# Side-chain swaps in a nanobody against a DUF3168 protein

The target is a DUF3168 domain-containing protein from Sphingomonadaceae.

Target sequence: MSGADVVTGSDIIGALLRGYEPLTRFVPSDRIKAGRLGTTPLPALVITMISSVDRQTLKRGRMVRRTDRISVTVRAESHRDRKFAIRLIRLACADRTGRIAGAERVSVLTAGKGPEVDGPADSFEQAQDFKVSFDEPAF

Starting nanobody, numbered sequentially along the chain: QVQLVESGGGLVQPRGSLRLSCAASGFTDDDYLLSWYRQAPGKEREMVSTIFRGGTVKNYSDSVKGRFTISRDNAKNTVYLHMNSLKPEDTAVYYCNAITLYNDPWGQGTQVTVSS

Backbone model:
Amino acid sequence: MSGADVVTGSDIIGALLRGYEPLTRFVPSDRIKAGRLGTTPLPALVITMISSVDRQTLKRGRMVRRTDRISVTVRAESHRDRKFAIRLIRLACADRTGRIAGAERVSVLTAGKGPEVDGPADSFEQAQDFKVSFDEPAF
Amino acid sequence: QVQLVESGGGLVQPRGSLRLSCAASGFTDDDYLLSWYRQAPGKEREMVSTIFRGGTVKNYSDSVKGRFTISRDNAKNTVYLHMNSLKPEDTAVYYCNAITLYNDPWGQGTQVTVSS
């Protein structure tokens, strides 16, 4: 028996980011990472799962409603690059619905922005958070 | 609304050089992402190079790295594509496209032909 492949909010956000050509022209797909950036050339994005919550329904069924809080952090060489990247991230992900990355009944809402902070080597960082809700198999 | 006009195309010999221009009108101070695309006969349109007016980002497709250079003159709202070491496979209609706060316009295209 193979292990179950579980779609996460990070997978959904990653698919939306890589599928939005205006963003990938600005931040090439190979600079959109899960977890860590390392020595990735800038501008770059890192996708981080912050939390995950399941919500039981009143109806008997084989699906639960899952909501993941996902943070997309931009690291950029300038203030304006960071700001434009945040705008493109929002355009790629906000208010998207449907079947995404194999997950059903996806709904993506913005969930706030983090502070503008300094990153390594005088880089410019900021996170855009999303709440990603979708149906997950209960079993 | 932003409008784009390309110019500078023409017939050039292999290993020659050419400079394309993309002039933007309709606003002057908004940040925008401007990209050069090309479409060869029988092929899909492909991205060649992109530049962000408001910052430092420049990107190139692998097929043109080291041969093409994208640059801008913000005072003229113009982006240039400097094409060097041209090859027959660079023959295409070259288009510029912008991503702005208001619209995402395309230019009408300019023909580049590389042949002996």

All structures and binding effects here are computed predictions, not experimental findings.

## Design 1: V57T/T100D/L101F/N103R

In the starting binder, V57 in CDR2 rests against target F26, P43 and D81. In CDR3, L101 lies against target R87, T100 grazes that arginine, and N103 has no lasting contact.

Together, these swaps strengthen the predicted interaction, and this design becomes the baseline. T57 keeps the packing with F26 and P43 and hydrogen-bonds to D81, while F101 spreads across target F84, R87, L88 and L91. D100 and R103 stay off the target, and binder M47 loses touch with target R25. Wider coverage of a largely hydrophobic helical patch could explain the gain, though no swap is isolated.

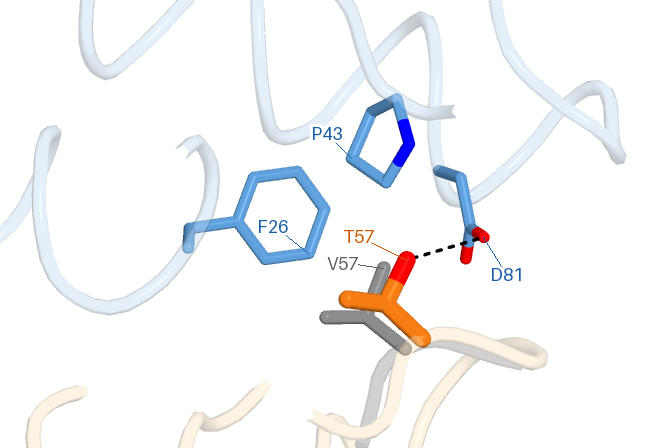
V57T beside target F26, P43 and D81, with the old side chain gray, the new one orange and target residues blue. The close-ups each come from a single predicted structure, whose polar contacts are dashed; some don't hold up in repeat predictions, and the text doesn't count them.

## Design 2: F52E

Binder F52, in CDR2, sits among target F26, R80, D81 and F84.

According to the prediction, F52E makes the binder much worse at holding the target, so F52 stays. No reliable binding arrangement emerges. Glutamate probably fails to replace the ring's packing between the target's phenylalanines, and it would bring negative charge close to D81.

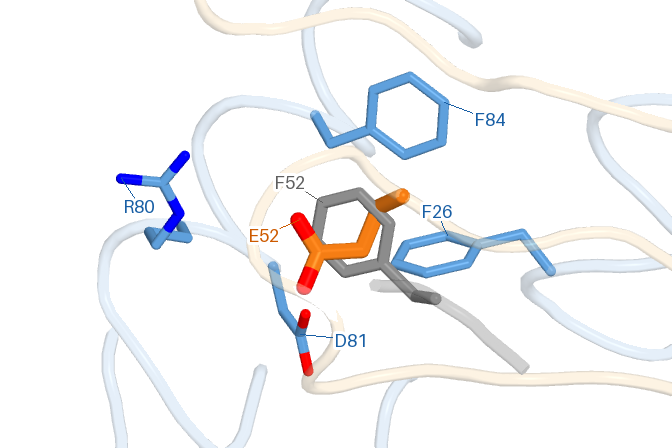
F52E with target F26, R80, D81 and F84.

## Design 3: T57M

Binder T57 touches target F26 and P43 and hydrogen-bonds to D81.

Applied to the baseline, T57M is predicted to be highly detrimental to binding, and it is dropped. M57 retains only F26, and the binder shifts. Binder D31 and M47 pick up contacts, but L33 leaves target F26, and framework Y37 loses its hydrogen bonds to target E21 and R25. Methionine seems too long for a space that fits a short, branched side chain.

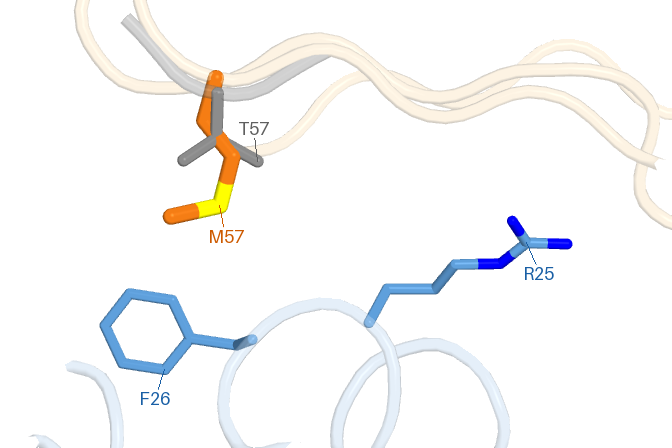
T57M with target R25 and F26, the old binder superimposed on the variant.

## Design 4: F52N

This swap replaces the binder ring lying against target F26, R80, D81 and F84 with a small, neutral amide.

F52N is a major setback for predicted binding, and the baseline stands. The binder again cannot be placed with confidence. Since asparagine is uncharged, repulsion is unlikely to be the whole story for glutamate; loss of the aromatic surface fits both results.

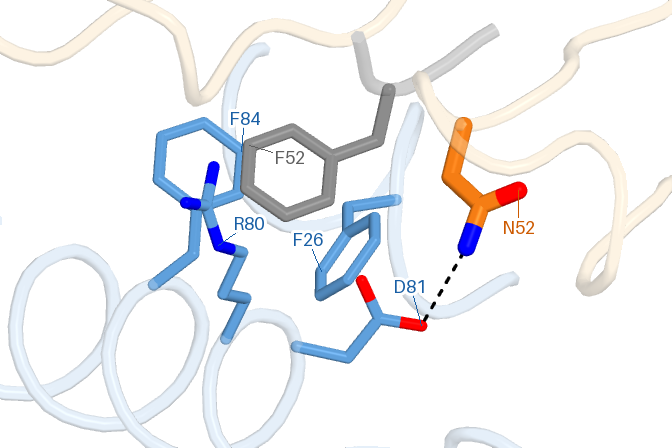
F52N with target F26, R80, D81 and F84.

## Design 5: D31K/L33M/T50P/T56D

In CDR1, D31 forms a salt bridge with target R80, and L33 meets target F26 and F84. In CDR2, T50 lies against target R25, and T56 hydrogen-bonds to target E77 and D81.

This mutant is expected to bind far less avidly than the baseline and is discarded. It docks differently: K31 only brushes R80, D81 and F84, M33 touches target P22 and F84, P50 stays by R25, and D56 loses contact. Charge mismatch is a plausible cause, with lysine introduced by an arginine and aspartate by acidic residues, but the effects cannot be separated.

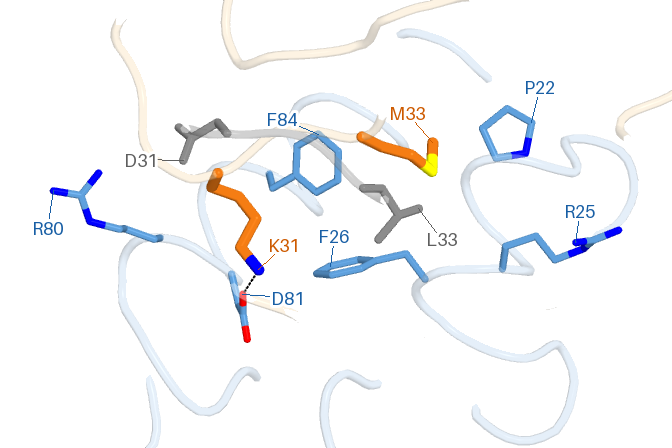
L33M and D31K with target P22, R25, F26, R80, D81 and F84.

## Design 6: D30G/I99E

Binder D30, in CDR1, just reaches target R80, and I99, in CDR3, rests on target P22.

The pair weakens the predicted interaction and is not kept. G30 has no lasting contact, E99 still meets P22, and binder M47 returns to target R25. Removing an acid near R80 may cost some attraction, and glutamate is probably a poorer partner than isoleucine for a nonpolar proline ring. Either could account for the loss.

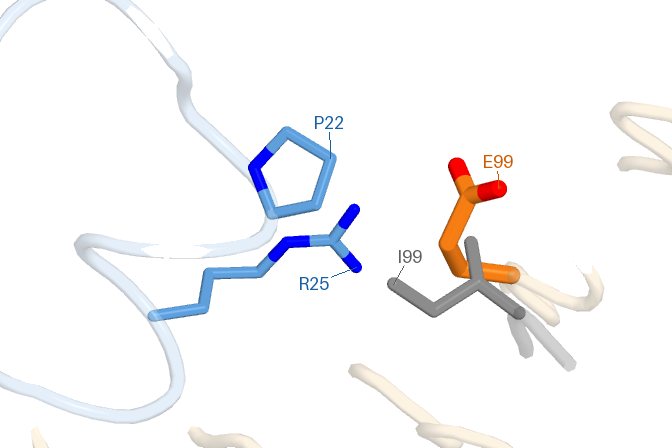
I99E with target P22 and R25.

## Design 7: T57V

Restoring the starting valine removes the hydroxyl from binder T57, which contacts target F26 and P43 and hydrogen-bonds to D81.

According to the prediction, T57V leaves the binder about as good at holding the target, and the baseline keeps threonine. V57 touches the same residues without the hydrogen bonds. The shared branched shape appears to matter more than the hydroxyl, which suggests that design 1 owes its gain mainly to the CDR3 swaps.

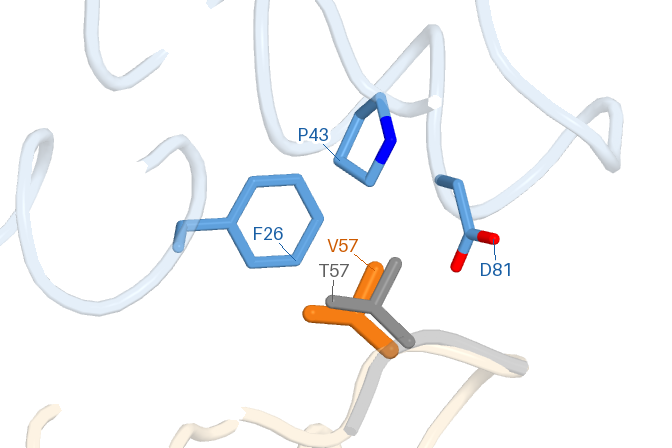
T57V with target F26, P43 and D81.

## Design 8: D30Y/D31N/S35A/N59F

In CDR1, D30 grazes target R80, D31 forms a salt bridge with it, and S35 hydrogen-bonds to target R25. In CDR2, N59 hydrogen-bonds to the backbone of target R25 and F26 and to target R31, and it touches target P28.

This combination is predicted to be severely detrimental to binding and is set aside. It yields no trustworthy complex. Stripping polar partners from around both R25 and R80 at once is the likely reason, with no single swap identifiable as the cause.

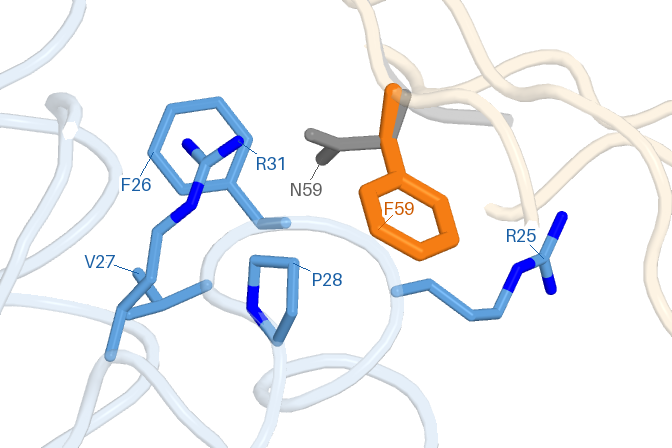
N59F with target R25, F26, V27, P28 and R31.

## Design 9: F52Y

The swap adds a hydroxyl to the binder ring that sits among target F26, R80, D81 and F84.

F52Y is an improvement for predicted binding and gives the new baseline. Y52 keeps all of the ring's partners, as expected if this site needs an aromatic residue. The hydroxyl may suit the charged rim formed by R80 and D81, although no new hydrogen bond appears here to explain the gain.

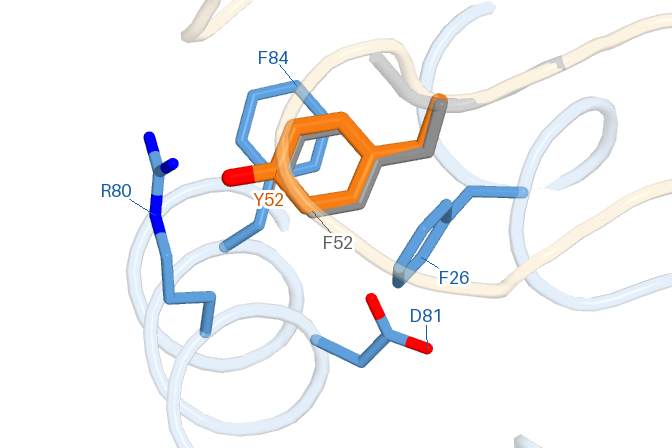
F52Y with target F26, R80, D81 and F84.

## Design 10: S35Q

Binder S35 lies against target R25 and hydrogen-bonds to it.

The S35Q mutant is expected to bind much less avidly than the baseline, so serine remains. Q35 makes the same kinds of contact with R25, leaving the loss unexplained by contacts alone. Crowding is possible, because binder Y37, T50 and N97 also gather around this arginine.

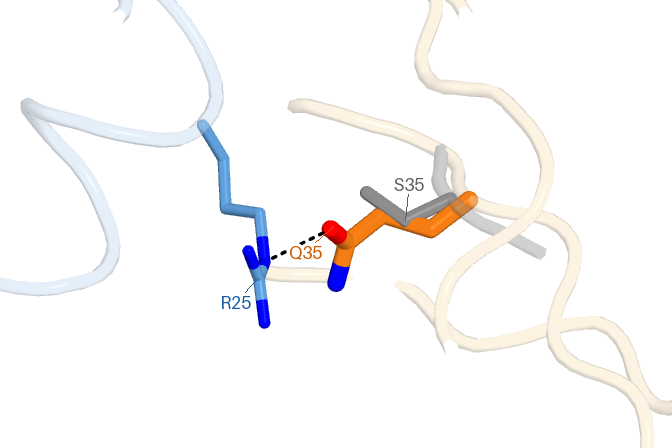
S35Q with target R25.

## Design 11: D31E/T56P/T57N/F101A

Binder D31 pairs with target R80 and touches F84. T56 hydrogen-bonds to target E77 and D81, T57 contacts target F26, P43 and D81, and F101 covers target F84, R87, L88 and L91.

These swaps sharply weaken the predicted interaction, and none is carried forward. The binder finds no dependable placement. Proline has neither threonine's hydroxyl nor its backbone NH, and alanine cannot span the patch under F101, so several contacts probably give way together.

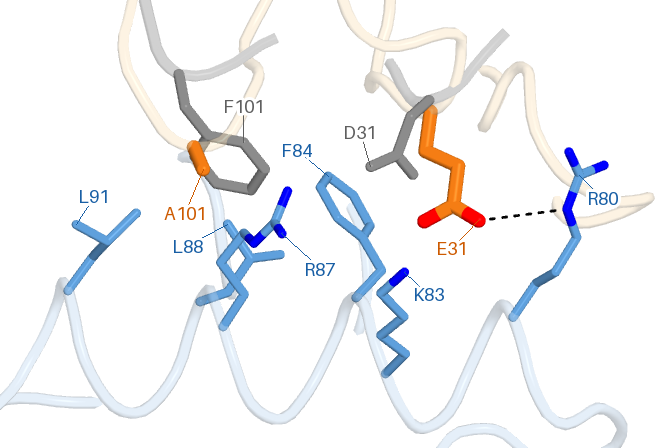
F101A and D31E with target R80, K83, F84, R87, L88 and L91.

## Design 12: R53M/D104N

Neither binder R53, in CDR2, nor D104, in CDR3, is in sustained contact with the target.

According to the prediction, R53M/D104N makes the binder better at holding the target, and it becomes the baseline. The new residues also stay off the target. Elsewhere, binder Y52 gains a hydrogen bond to target R80, and L33 reaches target R25 while I99 leaves it. The benefit looks indirect, perhaps from loop adjustments or from less positive charge near R80, and cannot be assigned to either swap.

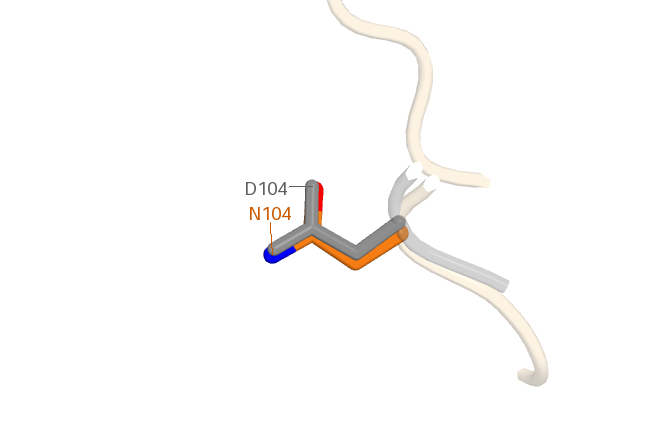
D104N, with no target residue near enough to be drawn.

## Design 13: G54H

Binder G54, in CDR2, hydrogen-bonds through its backbone to target R80.

G54H is predicted to be detrimental to binding, so glycine stays. H54 makes only glancing contact with R80, and both the backbone bond and the bond from binder Y52 to R80 disappear. Glycine may allow a backbone shape or a close approach that a bulky side chain prevents.

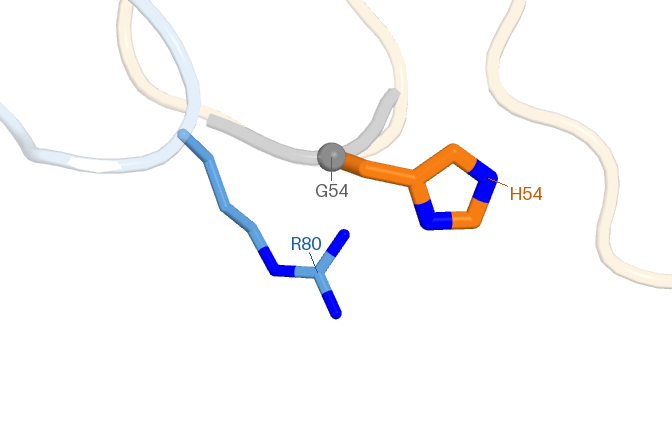
G54H with target R80.

## Design 14: D30Y/T56S/T57V/F101P

In this baseline, binder D30 forms a salt bridge with target R80. T56 hydrogen-bonds to target E77 and D81, T57 contacts target F26, P43 and D81, and F101 lies over target F84, R87, L88 and L91.

The combination is a setback for predicted binding and is not adopted. Y30 loses R80, as does the hydrogen bond from binder Y52. S56 holds D81 but not E77, V57 keeps its packing, and P101 reaches only R87 and L91. Since T57V alone was roughly neutral earlier, the lost polar contacts and reduced coverage at 101 are likelier causes.

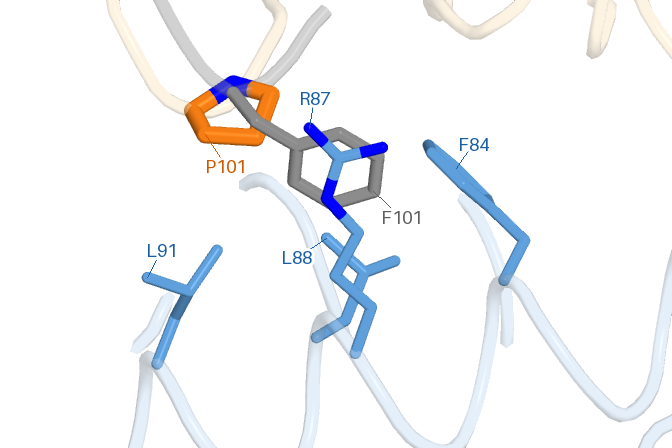
F101P with target F84, R87, L88 and L91.

## Design 15: G54Y/T56H

The backbone of binder G54 hydrogen-bonds to target R80, while T56 bonds to target E77 and D81.

This mutant is expected to bind less avidly than the baseline, which is retained. Y54 leans against R80 without the backbone bond, and binder Y52 again loses its bond to R80. H56 touches E77 and keeps only the backbone bond to D81. Trading hydrogen bonds for bulk appears to suit this charged region poorly, consistent with G54H.

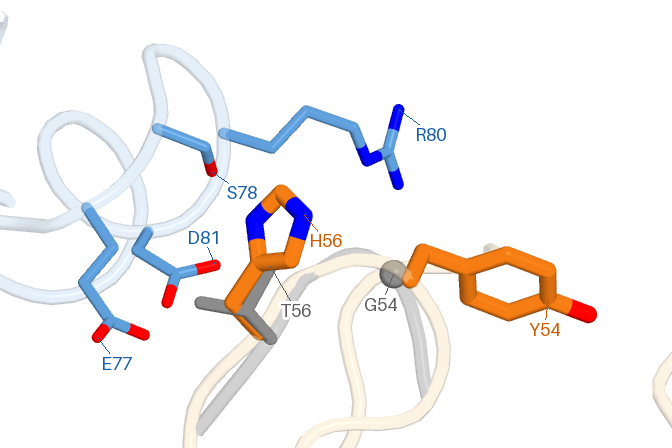
T56H and G54Y with target E77, S78, R80 and D81.

## Design 16: L34V/K58R

Binder L34, in CDR1, and K58, in CDR2, have no persistent target contacts.

These swaps leave the predicted interaction essentially unchanged, and the baseline stays. V34 and R58 do not engage the target either, though neighboring L33 loses touch with target R25. Conservative changes to side chains outside the contact surface seem to be tolerated.

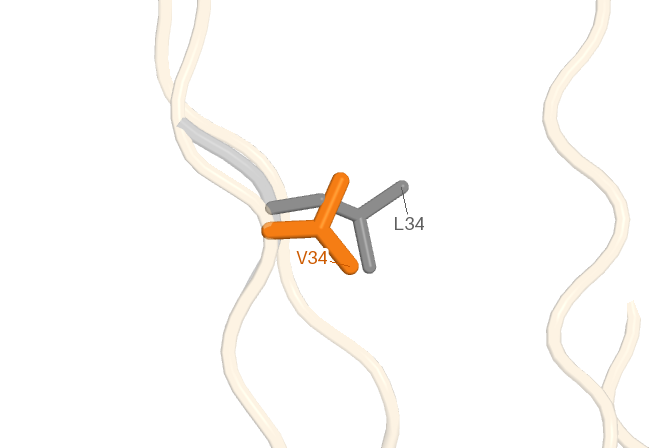
L34V, with no target residue within drawing range.

## Design 17: D30E/N97K

Binder D30 forms a salt bridge with target R80, and N97, in CDR3, hydrogen-bonds to target R25.

According to the prediction, D30E/N97K makes the binder no better or worse to speak of, and it is not kept. E30 preserves the bridge, K97 forms one with target E21, and binder M47 and I99 now touch R25. In exchange, the hydrogen bonds to R25 from positions 35 and 97 go, along with the links from binder D31 to target R87 and from Y52 to R80. The gains and losses may simply cancel.

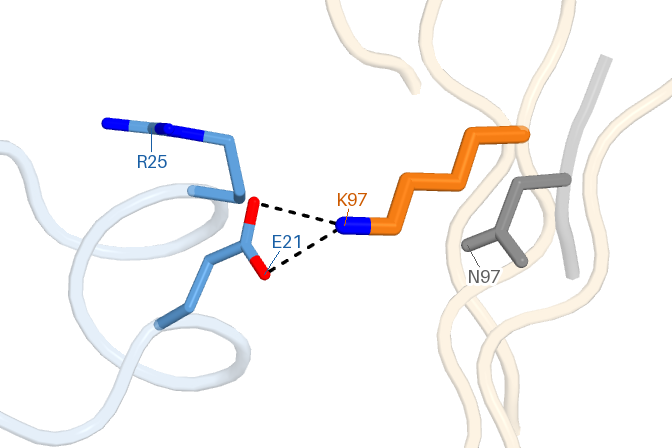
N97K with target E21 and R25.

## Design 18: Y32L/N59E

Binder Y32, in CDR1, only skims target F84. N59 hydrogen-bonds to the backbone of target R25 and F26 and rests against P28.

The pair is predicted to be strongly detrimental to binding and is dropped. No convincing docked structure results. Asparagine's amide can donate hydrogen bonds to backbone carbonyls, which neither glutamate nor the phenylalanine of design 8 can do. That makes N59E the likelier cause, although Y32L might also disturb CDR1.

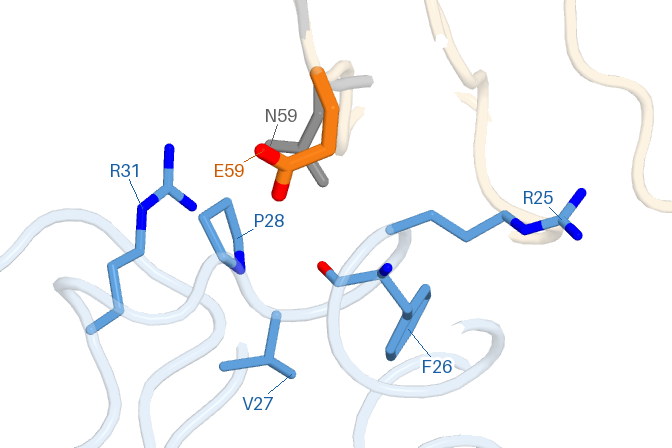
N59E with target R25, F26, V27, P28 and R31, the variant superimposed on the baseline pose.

## What this target wants from a binder

The best binder is design 12, carrying F52Y/R53M/V57T/T100D/L101F/N103R/D104N. Its interface is modelled with confidence, and its predicted binding is far better than the starting nanobody's.

Final sequence: QVQLVESGGGLVQPRGSLRLSCAASGFTDDDYLLSWYRQAPGKEREMVSTIYMGGTTKNYSDSVKGRFTISRDNAKNTVYLHMNSLKPEDTAVYYCNAIDFYRNPWGQGTQVTVSS

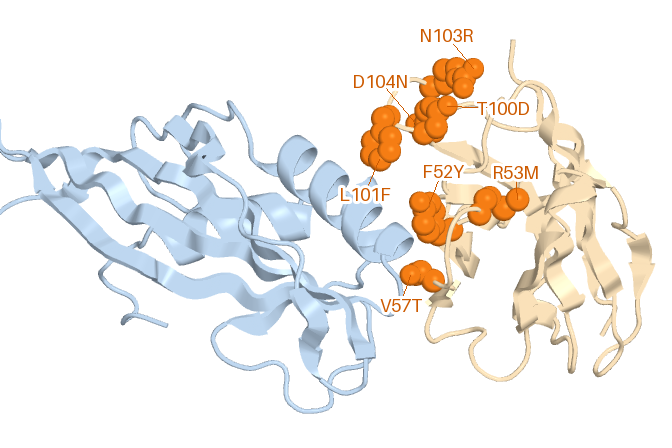
The final complex, with the target pale blue, the binder pale orange and side chains that differ from the start as orange spheres.

The predictions favor an aromatic residue at binder position 52, preferably tyrosine, against target F26 and F84, with L33 sharing that surface. Position 57 suits a short, branched threonine or valine beside target F26 and P43. Phenylalanine at 101 over target F84, R87, L88 and L91, and isoleucine at 99 against P22, also look favorable, though both were changed only in combinations.

Around this packing, the predictions favor matched polar groups. Acids at binder 30 and 31 face target R80, with D31 also reaching R87. G54 offers its backbone to R80, and T56 bonds to target E77 and D81. Target R25 is held by a small S35 together with binder Y37, T50 and N97, while N59 bonds to the nearby target backbone. Of these polar positions, only 35 and 54 were varied alone.

The clearest things to avoid are nonaromatic polar residues at 52, long side chains at 35 or 57, and bulk at 54. Combined swaps also argue against replacing N59 or placing like charges opposite target R80, E77 and D81.